Substitutions in a minibinder against a 2Fe-2S domain protein

The target is a 2Fe-2S iron-sulfur cluster binding domain-containing protein from Chitinophagaceae.

Target sequence: MYTIIVSFTDKKSPLQLKRIAAGQTLLEVLLNDDVNIRHDCGGVCHCTTCHIYIEKGGNFLEEPSKRETDFLKKVAQRKPESRLACQCLLLAGKGEITVRLPDGE

Starting binder sequence: HLKERIIRRLRRILRILERIMRRIFRPFARQFKRDFGREPPFSAEEFIFGEVENFPPWSKFSPRLKRIFKRFLKVARIHMIIERRIERLRQ

A model of the two together, with the target as the first chain:
């Protein structure tokens, strides 16, 4: 079971999502908790709008594929910790992951 | 040789998952029309393969539309896992 700490680039208080099962993506986790994250391609890695930053716990997530890496190159706000939430598969295990949703600009 | 047979089986599974996603699009489109008053501005193919423009924000989805879309996401996740398995076998 994972704990996902969700912080926001704007000044909103962080969310703590507890008892999150492995085997789902971070996009699914966020949408299940009604976090308003863009997903213009419907979560199939054909856009960049589900872009997030993995601030801690990236080792609990499946490594980026070449496709994800190529799409991330298109993100203007890209940082080394950038990922696409639809591709962030929670691996078997337990731990804490801290993610930050980028602001619009 | 053996990798090729495994890859063929995995590709057959991908086609099955794509058919399931097409079936999910039907109730999705009906509920979308109920909620937004118009047909989705995208086809089933565009929906399945992520070529959608003007996808509505999650906050505008009714609870029923959210449930249908969450079913799609679960199938799409399995499809991604299978695709990555094929990619690893080809390396």
């Amino acid at each position: 079971m994972y704990t996902i700490i969700v912080s926001f680039t704007d000044k909103k208080s962080p969310l703590q999502l507890k008892r999150i099962a492995a085997g789902q993506t971070l996009l699914e986790v966020l949408l299940n908790d009604d976090v308003n994250i863009r997903h213009d391609c419907g979560g199939v890695c054909h856009c960049t709008t589900c872009h997030i930053y993995i601030e801690k716990g990236g080792n609990f997530l499946e490594e980026p594929s070449k496709r994800e890496t190529d799409f991330l190159k298109k993100v203007a706000q890209r940082k080394p910790e950038s990922r696409l939430a639809c591709q962030c598969l929670l691996l078997a295990g337990k731990g804490e992951i801290t993610v930050r949703l980028p602001d619009g600009e | 040789h053996l990798k090729e047979r495994i890859i063929r089986r995995l590709r057959r599974i991908l086609r099955i998952l794509e058919r399931i996603m097409r079936r999910i699009f039907r109730p999705f489109a009906r509920q979308f029309k109920r909620d937004f008053g118009r047909e989705p501005p995208f086809s089933a193919e565009e929906f399945i393969f992520g070529e959608v423009e003007n996808f509505p924000p999650w906050s505008k989805f009714s609870p029923r539309l959210k449930r249908i879309f969450k079913r799609f996401l679960k199938v799409a996740r399995i499809h991604m896992i299978i695709e990555r398995r094929i990619e690893r076998l080809r390396q």

Every structure and binding outcome here comes from computation rather than experiment.

1. We take the starting binder as our reference and change Phe55 to Met and Leu73 to Ile. For this mutant, predicted binding deteriorates. In the binder's loop, Phe55 rests against target His39 and Asp40, whereas Met only grazes Asp40. In helix 3, position 73 trades target Glu28 for Gly42. The whole binder shifts, and its Trp58 lets go of target Leu31. Either the missing ring or the differently branched side chain could be responsible.

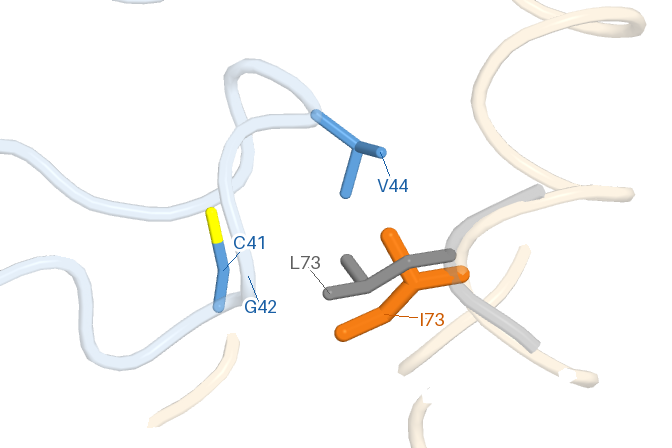
Leu73 to Ile near target Cys41, Gly42 and Val44, with the old binder laid onto the new pose, the old side chain gray, the new one orange and target residues blue. The close-ups each come from a single predicted structure, whose polar contacts are dashed; a bond that most other predictions lack is treated as absent in the text.

2. Next, Ile48 to Met, and its predicted consequence for complex formation: a gain. This helix 2 residue only brushes target Val44, and Met adds a light touch on His46. The firmer changes are next door: binder Phe47 gains a backbone hydrogen bond with target Gly42, while binder Phe49 and Glu51 settle against target His46 and Cys47. Perhaps an unbranched start to the side chain helps this stretch fit. The mutant becomes the reference.

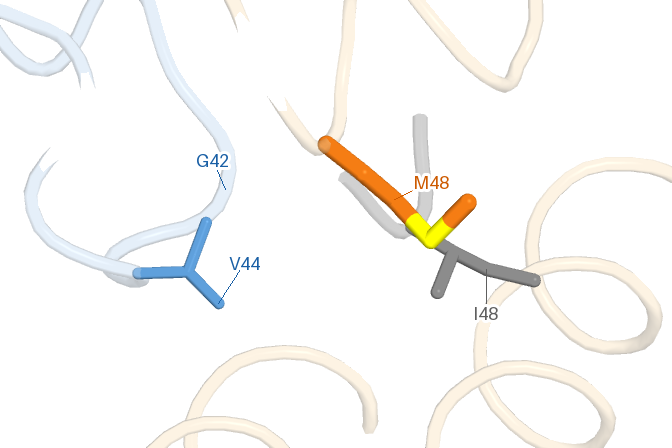
Ile48 to Met, beside target Gly42 and Val44.

3. Introducing Phe49 to Trp, Glu83 to Leu and Arg84 to Gln sharply decreases predicted affinity. In the reference, Phe49 lies against target His46, while in helix 3 Glu83 forms a salt bridge with target Arg67, and Arg84 with target Glu62 and Glu68. Neutral replacements cannot keep those charge pairs, which may matter, but the mutant has no reliable bound structure to inspect.

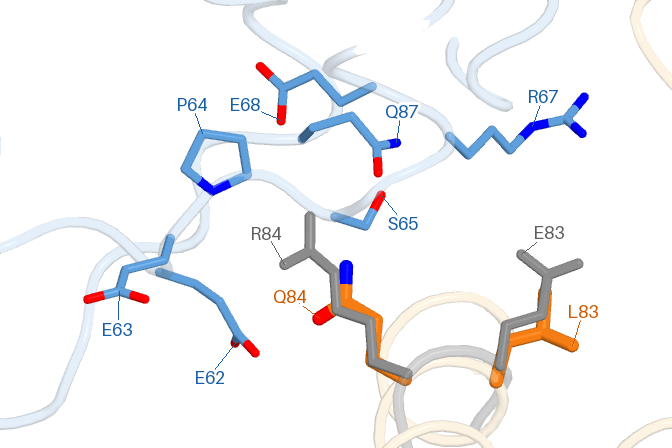
Arg84 to Gln and Glu83 to Leu, with target residues including Glu62, Ser65, Arg67 and Glu68.

4. With Glu51 to Leu and Lys70 to Arg, binding is expected to weaken. In helix 3, Arg70 keeps lysine's hydrogen bond to target Asn32, adds one to the Leu31 backbone and pairs with Asp34. In the loop, however, position 51 leaves target Cys47, and binder Phe47 and Val52 lose backbone hydrogen bonds. Extra contacts at one position evidently do not guarantee a better design.

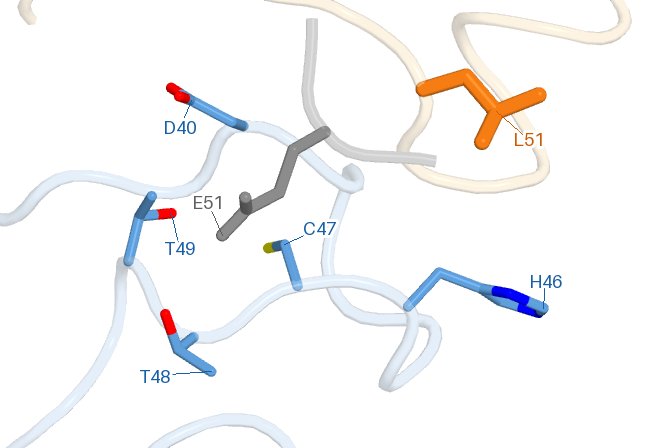
Glu51 to Leu, near target Asp40, His46, Cys47, Thr48 and Thr49.

5. Now Arg77 to His, and its computed effect on the complex: a large loss. From helix 3, arginine makes a salt bridge with target Glu28, hydrogen-bonds to the Gly23 backbone and lies along Gln24, Thr25 and Leu89. With histidine, the binder cannot be placed with confidence. A short, mostly neutral ring probably supplies neither the reach nor the charge this site favors.

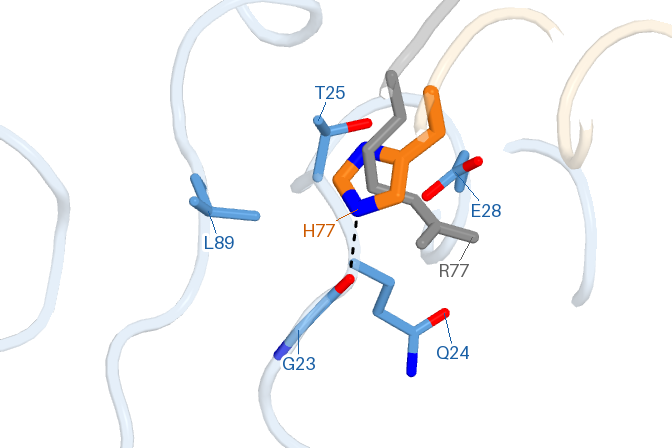
Arg77 to His, among target Gly23, Gln24, Thr25, Glu28 and Leu89.

6. Changing Pro57 to Lys, Lys70 to Leu and Glu83 to Ile greatly lowers modelled affinity. Loop position 57 gives up a faint touch on target Asn36. Leu70 sits against target Leu31 and Asn32 but cannot make lysine's hydrogen bond, and Ile83 drops the salt bridge to target Arg67. The contacts that arrived with Met48 at binder positions 47, 49 and 51 also go, leaving several possible causes.

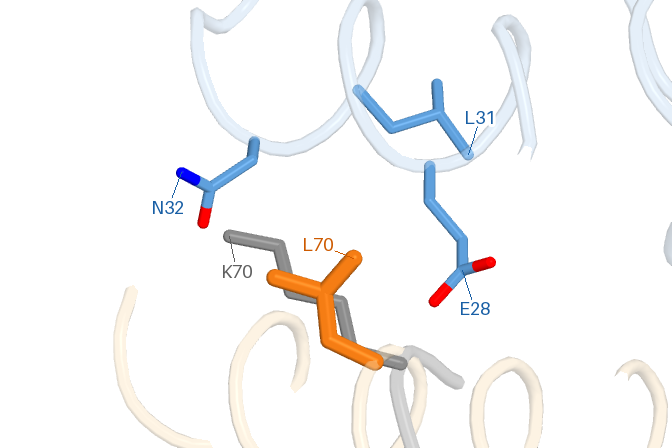
Lys70 to Leu, beside target Glu28, Leu31 and Asn32.

7. For the Arg77 to Gln mutant, predicted binding deteriorates severely. Glutamine still touches target Thr25 and hydrogen-bonds to Glu28, but the salt bridge, the bond to the Gly23 backbone and the reach to Leu89 are gone. Taken with histidine, this suggests that polarity is not enough here, and that arginine's length and positive charge are what suit the site.

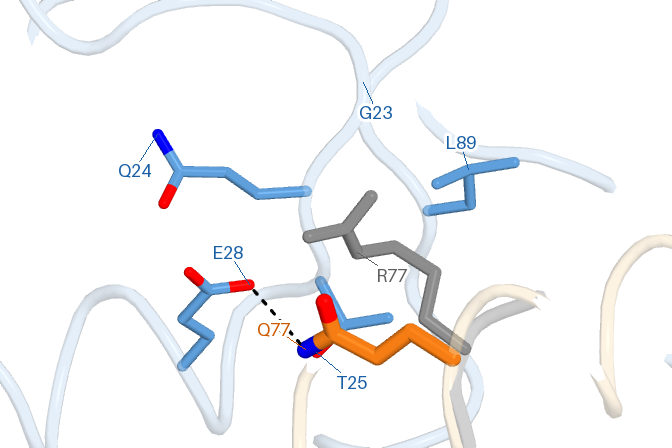
Arg77 to Gln, among target Gly23, Gln24, Thr25, Glu28 and Leu89.

8. Take Phe47 to Leu, Glu51 to Asp and Glu83 to Tyr, and the predicted consequence is a large loss. Position 47, in helix 2, exchanges its backbone hydrogen bond with target Gly42 for glancing contacts around that residue. The shorter Asp51 no longer meets target Cys47, and uncharged Tyr83 loses target Arg67. All three sites give something up, so we cannot single one out.

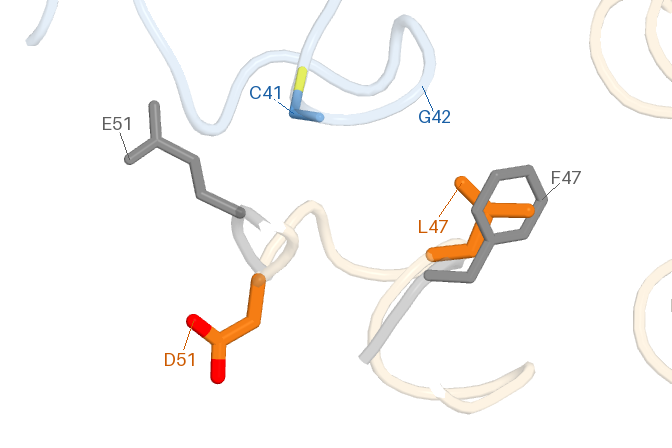
Glu51 to Asp and Phe47 to Leu near target Cys41 and Gly42, with the old binder laid onto the new pose.

9. Introducing Ala76 to Tyr cuts computed affinity steeply. This small helix 3 residue sits just within reach of target Gly42, Gly43 and Val44. Tyrosine makes fuller contact with Val44, and nearby binder phenylalanines gain contacts too, but binder Phe47, Phe49 and Glu51 lose theirs. A likely reading is that a bulky ring changes how the binder seats against this glycine-rich loop.

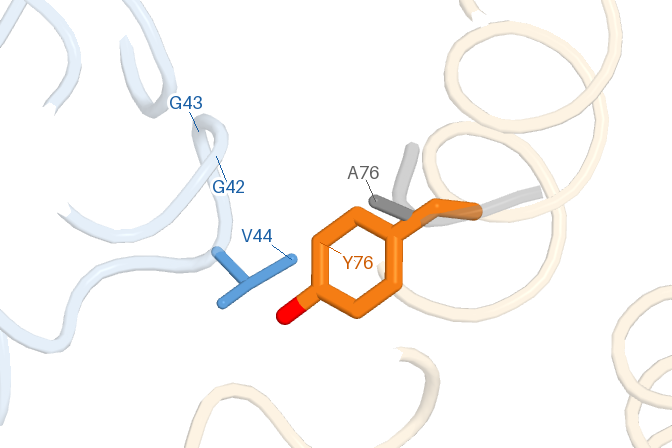
Ala76 to Tyr, facing target Gly42, Gly43 and Val44.

10. With Lys66 to Tyr and Glu83 to Tyr, binding is predicted to be far weaker. Both helix 3 residues make salt bridges in the reference, Lys66 with target Asp34 and Glu83 with target Arg67. Tyrosine replaces neither charge. That is a plausible cause, though no dependable complex emerges in which to check it.

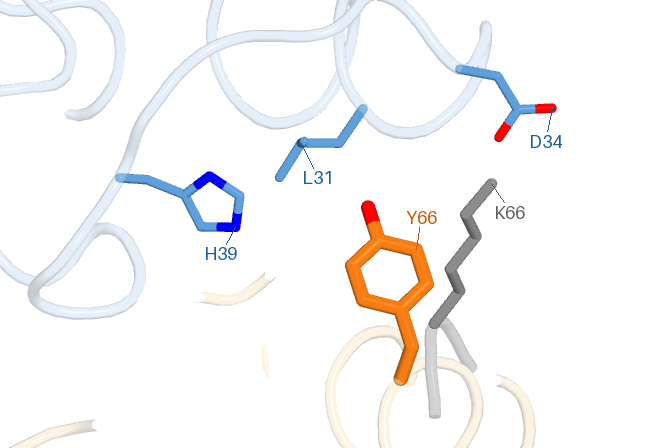
Binder Lys66 to Tyr, near target Leu31, Asp34 and His39.

11. Now Ser59 to Val, Lys70 to Phe and Phe72 to Ile, and their modelled effect on complex formation: a large loss. Loop position 59 loses its slight touch on target Asn36. Phe70 leans on target Leu31 and Asn32 without a hydrogen bond, and in helix 3 Ile72 fails to keep the ring's contact with target Gly42. Contacts from binder positions 47 to 52 rearrange as well, apparently without compensating.

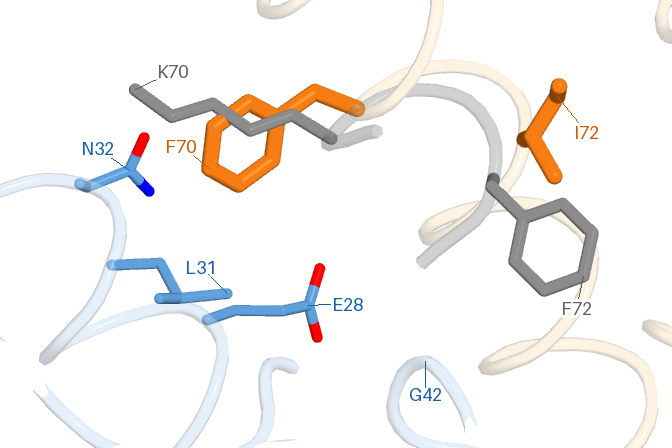
Lys70 to Phe and Phe72 to Ile, with target Glu28, Leu31, Asn32 and Gly42.

12. Changing Phe72 to Ser, Leu73 to Tyr and Arg84 to Asn greatly reduces predicted affinity. In the reference, Phe72 meets target Gly42, Leu73 meets target Glu28, and Arg84 pairs with target Glu62 and Glu68. The mutant removes a ring, adds bulk next to it and drops a charge. Its placement on the target is too uncertain to tell us which matters most.

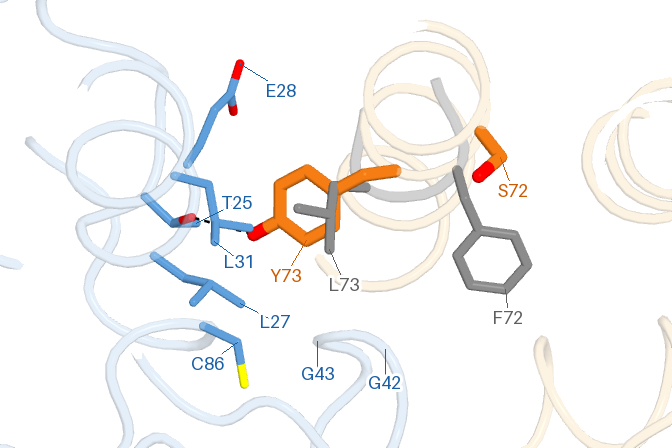
Leu73 to Tyr and Phe72 to Ser, with target residues including Leu27, Glu28, Leu31 and Gly42.

13. For the mutant with Glu51 to Leu and Val52 to Met, predicted binding improves. The binder's loop finds another fit: position 51 moves from target Cys47 to His46, and position 52 swaps a backbone hydrogen bond with target Asp40 for packing against Cys41. Binder Phe69 and Phe72 now meet target Gly42 and Val44, although binder Phe47 and Phe49 lose contacts. Leu51 fared worse alongside Arg70, so its context seems to matter, and nonpolar packing may here outweigh the lost hydrogen bonds. Both substitutions join Met48 in the reference.

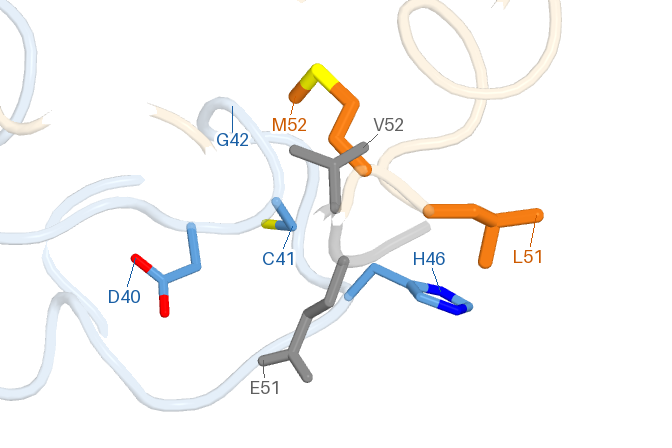
Glu51 to Leu and Val52 to Met near target Asp40, Cys41, Gly42 and His46, with the old binder laid onto the new pose.

14. Next, Leu73 to Arg, and its computed consequence for the complex: a large loss. Leucine lies against target Glu28, so we might expect arginine to form a salt bridge. Instead it hydrogen-bonds to the backbone of target Gly42 and Gly43. Those bonds may not repay the cost of fitting a long, charged side chain into this part of the interface.

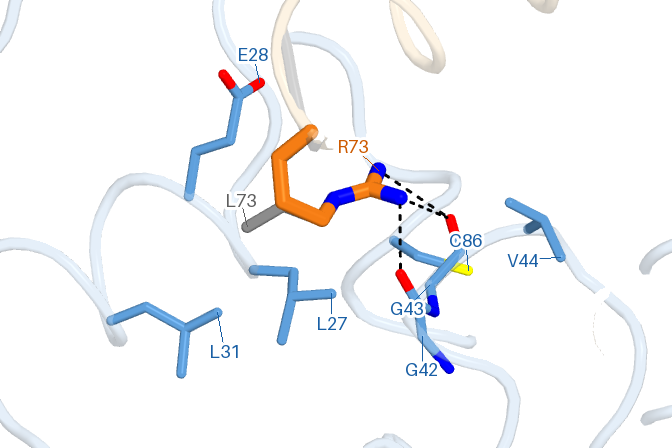
Leu73 to Arg, with target residues including Glu28, Gly42, Gly43 and Val44.

15. Introducing Trp58 to Tyr, Phe72 to Met and Met80 to Arg sharply lowers expected affinity. In the reference loop, Trp58 nestles among target Leu31, Asp34 and His39, hydrogen-bonding to the first two. Phe72 covers target Val44, and Met80, further along helix 3, meets target Gln87. Tyrosine may be unable to copy tryptophan's broad surface and bonding geometry, but with three substitutions and no trustworthy pose, that remains a guess.

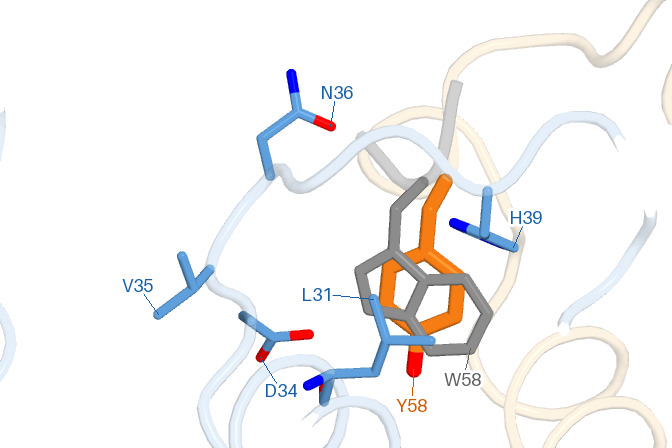
Trp58 to Tyr near target Leu31, Asp34, Val35, Asn36 and His39, with the mutant laid onto the earlier design's pose.

16. With Met48 to Leu, Asn54 to Tyr and Ser59 to Asn, binding is predicted to strengthen. Position 48 still only skims target Val44, and loop position 54 has no lasting contact before or after. The visible difference is at 59: serine hardly reaches target Asn36, while asparagine rests against it and makes a hydrogen bond through its backbone. That may explain the gain, though it is not tested alone. All three substitutions enter the reference.

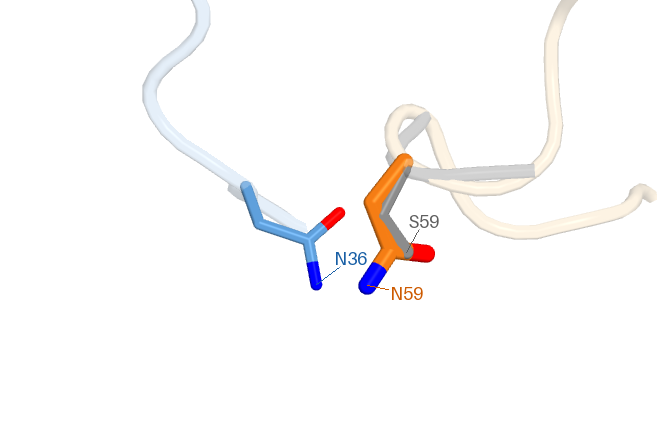
Ser59 to Asn, beside target Asn36.

17. Take Lys70 to Leu and Phe72 to Leu, and the modelled result is a large loss in binding. Leu70 stays against target Asn32 but has no polar tip to bond with it, and the smaller Leu72 falls away from target Val44. Further off, binder Leu51 loses target His46 and binder Arg77 loses target Leu89, which suggests a wider loosening.

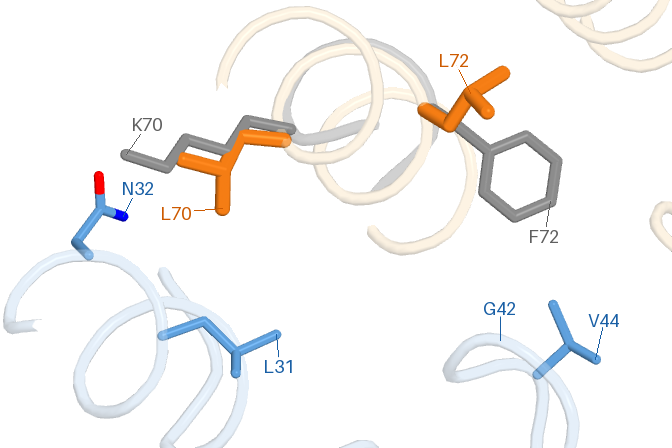
Lys70 to Leu and Phe72 to Leu, with target Leu31, Asn32, Gly42 and Val44.

18. Changing Arg90 to Gln leaves predicted affinity about the same. At the far end of helix 3, neither side chain holds a contact with the target, so this charge appears dispensable. We keep the reference, with Arg90.

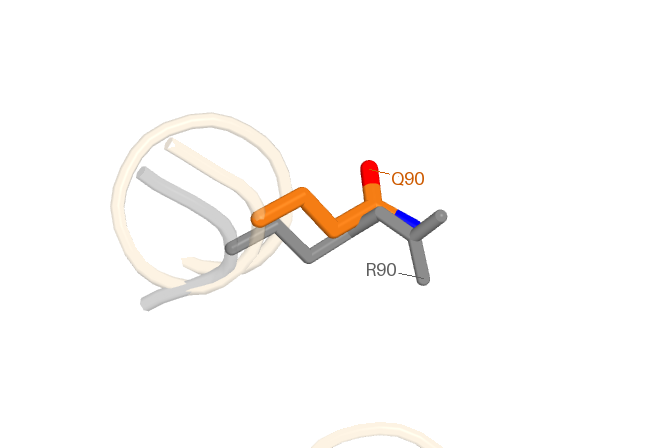
Arg90 to Gln, with no target residue close enough to draw.

19. For the mutant with Leu51 to Met and Phe72 to Leu, computed binding deteriorates badly. Position 51 comes off target His46 and position 72 off target Val44, and a restored salt bridge from binder Glu83 to target Arg67 does not rescue it. Both replacements are still hydrophobic, so side-chain shape probably matters at one or both sites.

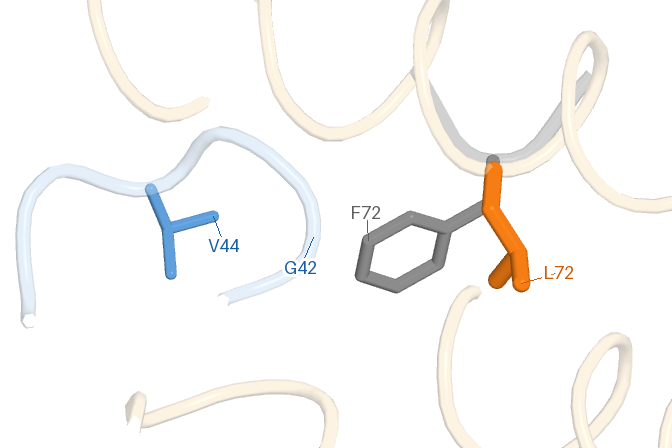
Phe72 to Leu, near target Gly42 and Val44.

The best design is therefore mutant 16, predicted to bind far better than the start. Relative to that binder, it carries Ile48 to Leu, Glu51 to Leu, Val52 to Met, Asn54 to Tyr and Ser59 to Asn.

Final binder sequence: HLKERIIRRLRRILRILERIMRRIFRPFARQFKRDFGREPPFSAEEFLFGLMEYFPPWNKFSPRLKRIFKRFLKVARIHMIIERRIERLRQ

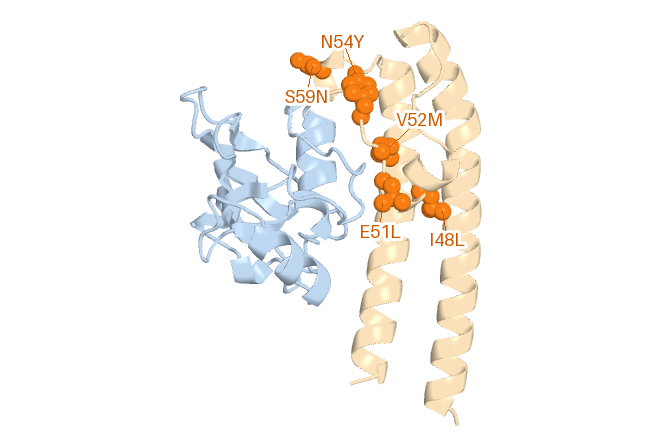
The whole final complex, with the target pale blue, the binder pale orange and side chains that differ from the start as orange spheres.

So what does this target want? The predictions favor keeping helix 3 as it is. The clearest case is binder Arg77, whose long, positive side chain spans target Gly23, Glu28 and Leu89. Single substitutions also favor nonpolar Leu73 over arginine and small Ala76 over tyrosine. Combined substitutions, which are weaker evidence, support aromatic Phe72 against target Val44, hydrogen-bonding Lys70 at target Asn32, and positive Lys66 and Arg84 opposite target Asp34 and Glu62. Binder Met80, Ile81 and Arg88 complete that end of the interface, though none is tested alone.

In the binder's loop, the predictions favor aromatic Phe55 and Trp58 around target His39, where binder Phe69 joins them from the helix. They also favor nonpolar Leu51 and Met52 together against target His46 and Cys41, and polar Asn59 beside target Asn36. They argue against shortening and neutralizing Arg77, crowding the target's glycine-rich loop, and trading the helix's charged contacts or aromatic rings for other hydrophobic side chains. Every predicted gain comes from changes within binder positions 48 to 59, with helix 3 left intact.